Engineer: The target is a DUF29 domain-containing protein from Niveispirillum. Its site consists of helical surfaces and an adjoining loop.

Target sequence: MMDTILYERDFHAWALEQASALRKLAEERVNLPLDLPHLIEEVEYLANNELDVVEGNLTQVILHLLKLEWSAEVQPRRHWRAETAAFRANAHRRLRRSPTVRGRIDLASLYDDARRQLSEASPEIGQSLSDEPPYTLDQVLDRDWFPANRLGISDEH

Starting 65-residue minibinder: SGEYDDEISRLFERLFRRFSKGVKDDDQRREIVGEIVSLLMSGDTKALLEFLNEVVERLLEEKKR

Backbone model:
């Protein structure tokens, strides 16, 4: 059954419901000329893509927050903060369309991905990073929050 | 009738072949797939056929650009 309100309010949830409904339809209908398995795959792809877009942007946020916390470089900090804001905006835009995605975010996996990327670029920083995520999901999503720099570098100038 | 079924099947195959190569906009893909699901679940096969014709034609026009 089509739920137009859910489609508009939470596309991720709507798509998951449609995939379930289509699977039931495929089990009940043997003479359909339409390739329902392929359609189901596309619907599931769209549902998963909502999560993938959010997680891809938040991985970049975490990466930039780690750079701001750990790097001795002063010159790129303004650029890193601007990029962080852009990645946060992208994640927030998608979460408005698909709010149930928030509960599915795998923060530990995102941190592991960001840590791996940073370690390739800066092995010395990578060696110092915790195995556990250092930031909460609320901090990652908070457009006004940034970590203090471990070397005391300030952005207040 | 089986008349619509054959044409729907052909257009569906053409559309999904094009998805892998021609539709890169997440919002466009979402809107197209959402409408297909809506029309299929409503049982309006004529409207589904008409929509599939429109979408395939639109994607061909976009490729020319």
């Amino acid at each position: 059954m089509m739920d137009t309100i859910l489609y508009e309010r939470d596309f991720h949830a709507w798509a998951l419901e449609q995939a379930s409904a289509l699977r039931k339809l495929a089990e009940e209908r043997v003479n359909l000329p339409l390739d329902l398995p392929h359609l189901i795959e596309e619907v599931e792809y769209l549902a998963n893509n909502e999560l993938d877009v959010v997680e891809g942007n938040l991985t970049q946020v975490i990466l930039h927050l780690l750079k701001l916390e750990w790097s001795a470089e002063v010159q790129p900090r303004r650029h890193w903060r601007a990029e962080t804001a852009a990645f946060r905006a992208n994640a927030h835009r998608r979460l408005r369309r698909s709010p149930t995605v928030r509960g599915r975010i795998d923060l530990a996996s995102l941190y592991d991905d960001a840590r791996r990327q940073l370690s390739e670029a800066s092995p010395e920083i990578g060696q110092s990073l915790s195995d556990e995520p250092p930031y909460t999901l609320d901090q990652v999503l908070d457009r006004d929050w940034f970590p203090a720099n471990r070397l005391g570098i300030s952005d207040e100038h | 009738s089986g008349e619509y079924d054959d044409e729907i099947s052909r257009l569906f195959e053409r559309l999904f072949r094009r998805f892998s190569k021609g539709v890169k906009d997440d919002d466009q893909r979402r809107e197209i797939v959402g409408e297909i699901v809506s029309l299929l679940m409503s049982g309006d096969t004529k409207a589904l056929l008409e929509f599939l014709n429109e979408v395939v034609e639109r994607l061909l026009e976009e490729k020319k650009r």

Analyst: The structures and binding effects here are all computed, and only experiments could confirm them.

Engineer: Binder S20, in helix 1, has no steady target contact. What does S20V do?

Analyst: It ranks lower than the start. Valine finds no steady partner either, so the contacts don't explain why.

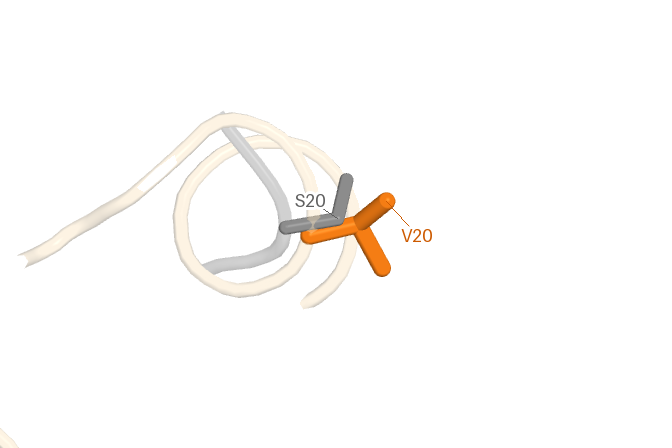
S20V, with no target residue close enough to draw; close-ups show old side chains gray, new ones orange and target residues blue. Dashes in these pictures mark polar contacts in a single prediction; some don't hold up in repeat predictions, and the text doesn't count them.

Engineer: What about I8S+D27K+R30G+S38M? On the target, I8 touches L34, D27 pairs with R97, R30 meets Y7, F11 and R97, and S38 touches M2.

Analyst: Computed binding goes down sharply, and no reliable complex emerges. Charge reversal and a helix-loosening glycine may contribute, but neither is isolated.

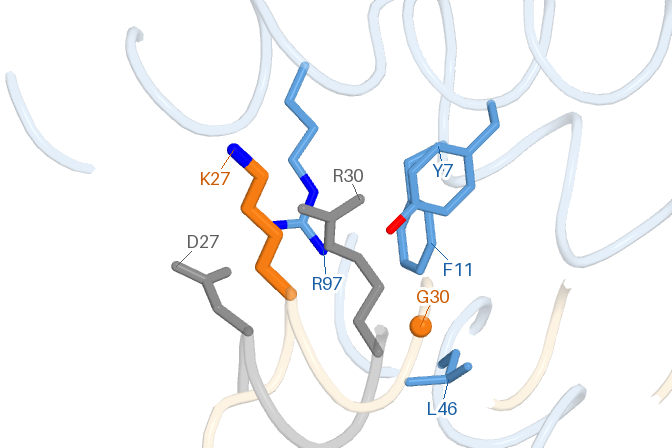
R30G and D27K with target Y7, F11, L46 and R97.

Engineer: Binder R29 forms a salt bridge with target E42 and lies against Y45 and L46. How does R29I fare?

Analyst: It is strongly disfavored by the calculation, leaving the placement uncertain. Isoleucine probably lacks the necessary reach and positive charge.

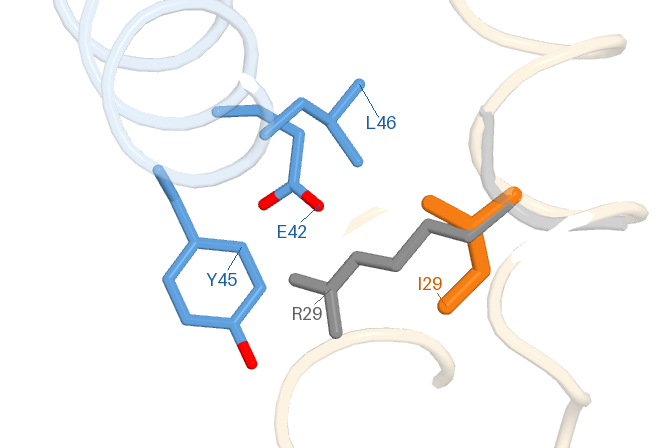
R29I with target E42, Y45 and L46.

Engineer: And S9L? Serine touches target P33 and hydrogen-bonds to its backbone.

Analyst: That is predicted to be very damaging, with no dependable docking. Leucine cannot make that bond and may be too long beside the loop.

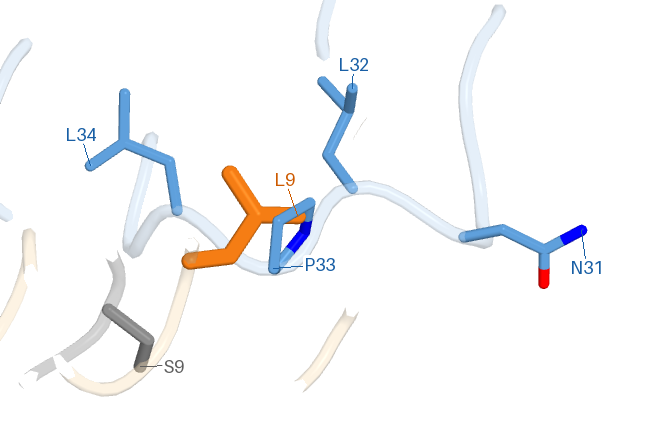
S9L overlaid on the earlier pose, with target N31, L32, P33 and L34.

Engineer: Binder V37 nestles against target W14, Q18 and L39. What happens with V37I?

Analyst: The variant ranks lower. Isoleucine keeps W14 and Q18, but both it and binder F12 lose target L39, suggesting the extra bulk shifts the fit.

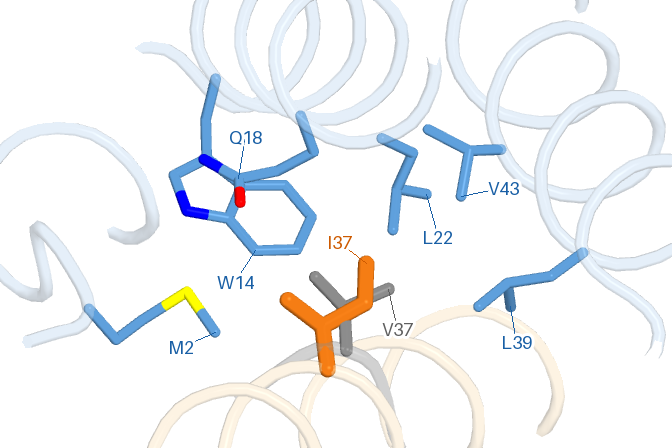
V37I with target M2, W14, Q18, L22, L39 and V43.

Engineer: And M41S, where methionine only grazes target Q18, A21, L22 and L25?

Analyst: It is predicted to be very harmful. Serine touches target M1, while binder F12 and V37 lose target L39. Methionine's light contacts may help seat helix 2.

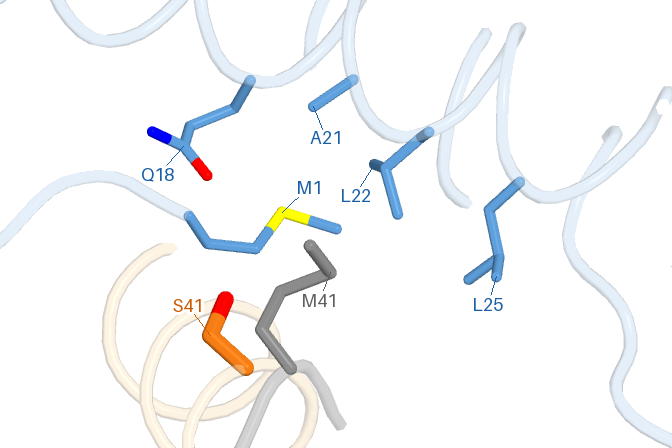
M41S with target M1, Q18, A21, L22 and L25.

Engineer: How about D26H+R30E+I36T+L40F? On the target, D26 hydrogen-bonds to N49, R30 meets Y7, F11 and R97, I36 touches L39, and L40 touches L34.

Analyst: It ranks far lower, so the start remains the running best. Without a trustworthy pose, the contacts cannot single out a swap.

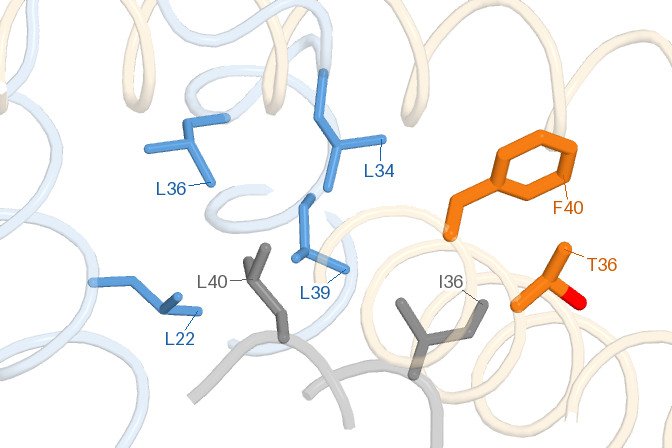
L40F and I36T overlaid on the earlier pose, with target L22, L34, L36 and L39.

Engineer: What does S9V do, replacing the serine bonded to target P33's backbone?

Analyst: Computed binding goes up, making this the running best. Valine loses the bond but still touches P33. Binder D5 leaves P33, E3 pairs with target R29, and Y4 gains target L32 and L34. Given leucine's result, compact size probably matters more than hydrogen bonding.

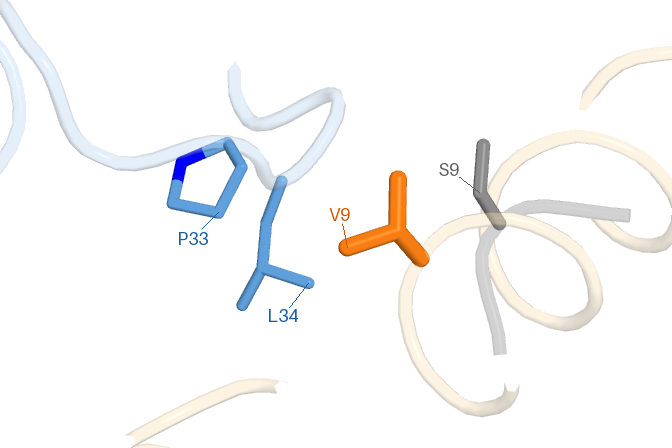
S9V with target P33 and L34.

Engineer: With V9 carried forward, what about D26L? Aspartate hydrogen-bonds to target N49.

Analyst: The calculation disfavors it. Leucine rests on target Y45 instead, and distant loop contacts rearrange, breaking binder E3's salt bridge. The hydrogen bond may help align the binder.

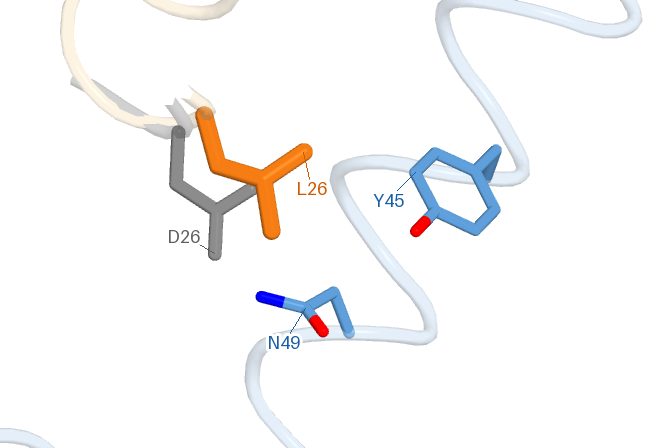
D26L with target Y45 and N49.

Engineer: Consider E3I+Y4L+F12N+V56H. On the target, E3 pairs with R29, Y4 touches L32 and L34, F12 covers L34, D35 and L39, and V56 has no steady partner.

Analyst: Computed binding goes down steeply. Binder positions 3 and 4 disengage, H56 stays unengaged, and N12 loses target L39. Losing aromatic packing is a plausible cause, though not separable.

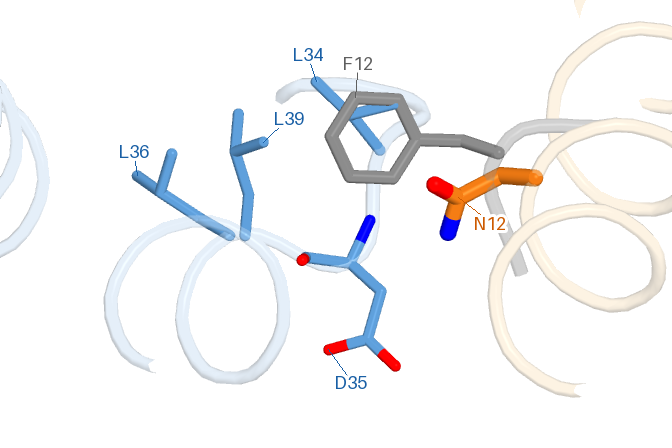
F12N with target L34, D35, L36 and L39.

Engineer: And E3R+F16R+S38A+L40Y? On the target, E3 pairs with R29, F16 covers H38, L39 and E42, S38 touches M2, and L40 brushes several leucines.

Analyst: This variant ranks much lower. R16 gains salt bridges to target E41 and E42, and Y40 reaches target L22, L32 and P33. However, R16 misses target L39, and binder positions 3, 4 and 38 lose their contacts. The additions apparently cannot compensate.

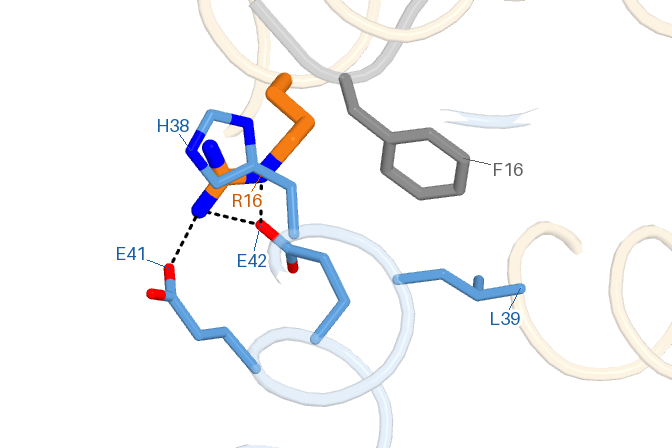
F16R with target H38, L39, E41 and E42.

Engineer: What of E3K+F19D+V33T+I36L? On the target, E3 pairs with R29, F19 touches E42, V33 meets V43 and L46, and I36 touches L39.

Analyst: Together they are predicted to be highly damaging, with no credible bound arrangement. Aspartate near target E42 and polar threonine against hydrophobic residues could both contribute.

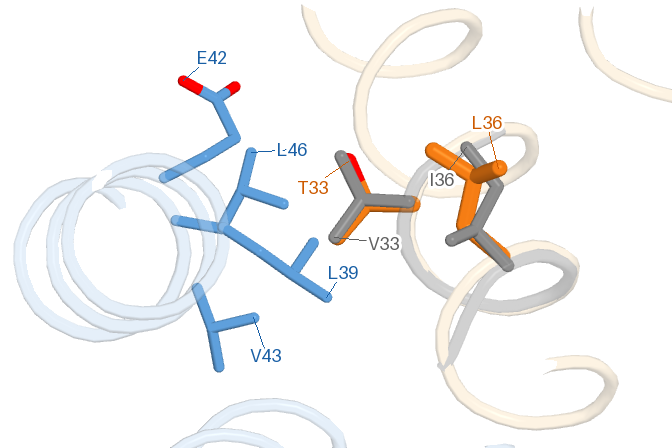
V33T and I36L with target L39, E42, V43 and L46.

Engineer: And Y4M+R30I+V33K+M41E? On the target, Y4 touches L32 and L34, R30 meets Y7, F11 and R97, V33 contacts V43 and L46, and M41 touches A21.

Analyst: The calculation heavily disfavors the set, and the pose is unresolved. Placing charges against nonpolar surfaces is one possible cost.

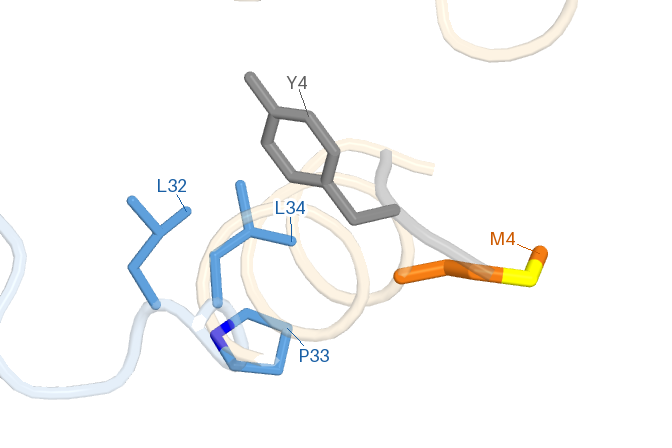
Y4M overlaid on the earlier pose, with target L32, P33 and L34.

Engineer: How about E13N+S20V+R30K+I36T? On the target, E13 has no steady partner, S20 skims E42, R30 meets Y7, F11 and R97, and I36 touches L39.

Analyst: It ranks higher and becomes the running best. N13 hydrogen-bonds to the backbone of target P33 and D35, and binder R17 gains a salt bridge to D35. V20 touches target E42, K30 keeps target F11 without crowding positive R97, and T36 disengages. Removing a negative charge near target D35 may help, but no swap earns individual credit, and S20V alone ranks lower in the starting design.

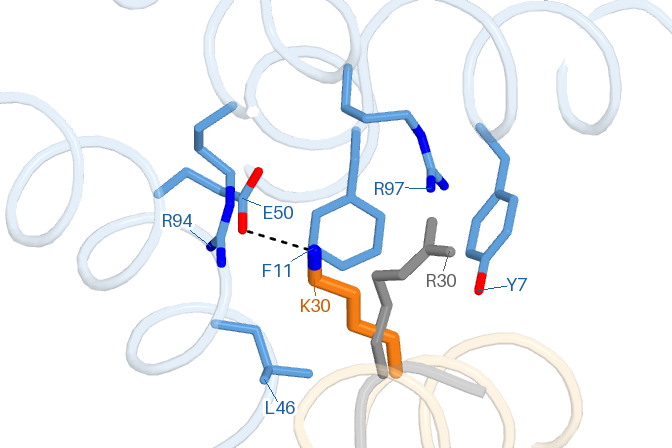
R30K with target Y7, F11, L46, E50, R94 and R97.

Engineer: Keeping those swaps, what about K30M+E31F+L40E+M41L? On the target, K30 touches F11, while E31 grazes Y7, L40 several leucines, and M41 A21, L22 and L25.

Analyst: The combination is predicted to be severely harmful, and no convincing complex forms. Glutamate beside leucines is a suspect, though any of the swaps could contribute.

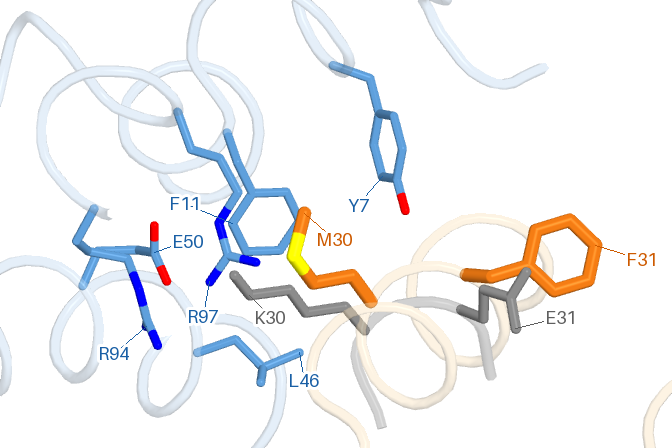
K30M and E31F with target Y7, F11, L46, E50, R94 and R97.

Engineer: And E3K+I8L+R29K+K30R? E3 pairs with target R29, I8 skims target L34, binder R29 engages target E42, Y45 and L46, and K30 touches target F11.

Analyst: They are predicted to be tolerated, ranking about level, so the running best stays. K29 preserves the salt bridge and packing, suggesting lysine can stand in for arginine. K3 and L8 lack steady contacts, while R30 adds target Y7, L46 and the like-charged R97. Gains and losses may cancel.

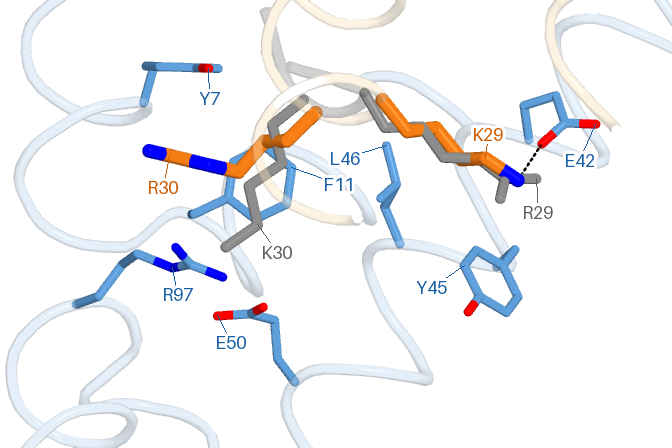
K30R and R29K with target Y7, F11, E42, Y45, L46, E50 and R97.

Engineer: Which design is best overall?

Analyst: S9V+E13N+S20V+R30K+I36T, which ranks far higher than the start and has a confidently predicted interface.

Final sequence: SGEYDDEIVRLFNRLFRRFVKGVKDDDQRKEIVGETVSLLMSGDTKALLEFLNEVVERLLEEKKR

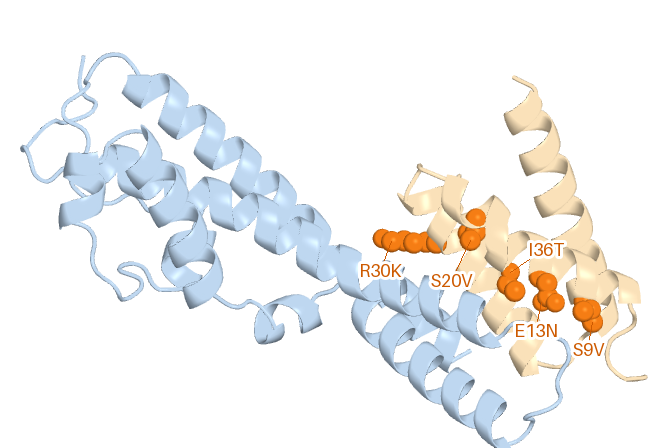
The final complex, with the target pale blue, the binder pale orange and side chains that differ from the start as orange spheres.

Engineer: What does this target want from a binder?

Analyst: In helix 1, the predictions favor compact V9 against target P33 and aromatic F12 and F16 around target L39. The best design also offers polar N13 to the target's loop backbone and positive R17 to target D35, although the evidence for the aromatics and these polar contacts comes from combined swaps.

In helix 2, they favor hydrogen-bonding D26 by target N49, a long positive side chain at 29 for target E42, small hydrophobic V33 and V37 against the target's helices, and methionine at 41.

They disfavor extra bulk at binder positions 9 and 37, leucine at 26, isoleucine at 29 and serine at 41. More tentatively, they argue against charges at 33, 40 and 41, and against trading hydrophobic packing for extra salt bridges.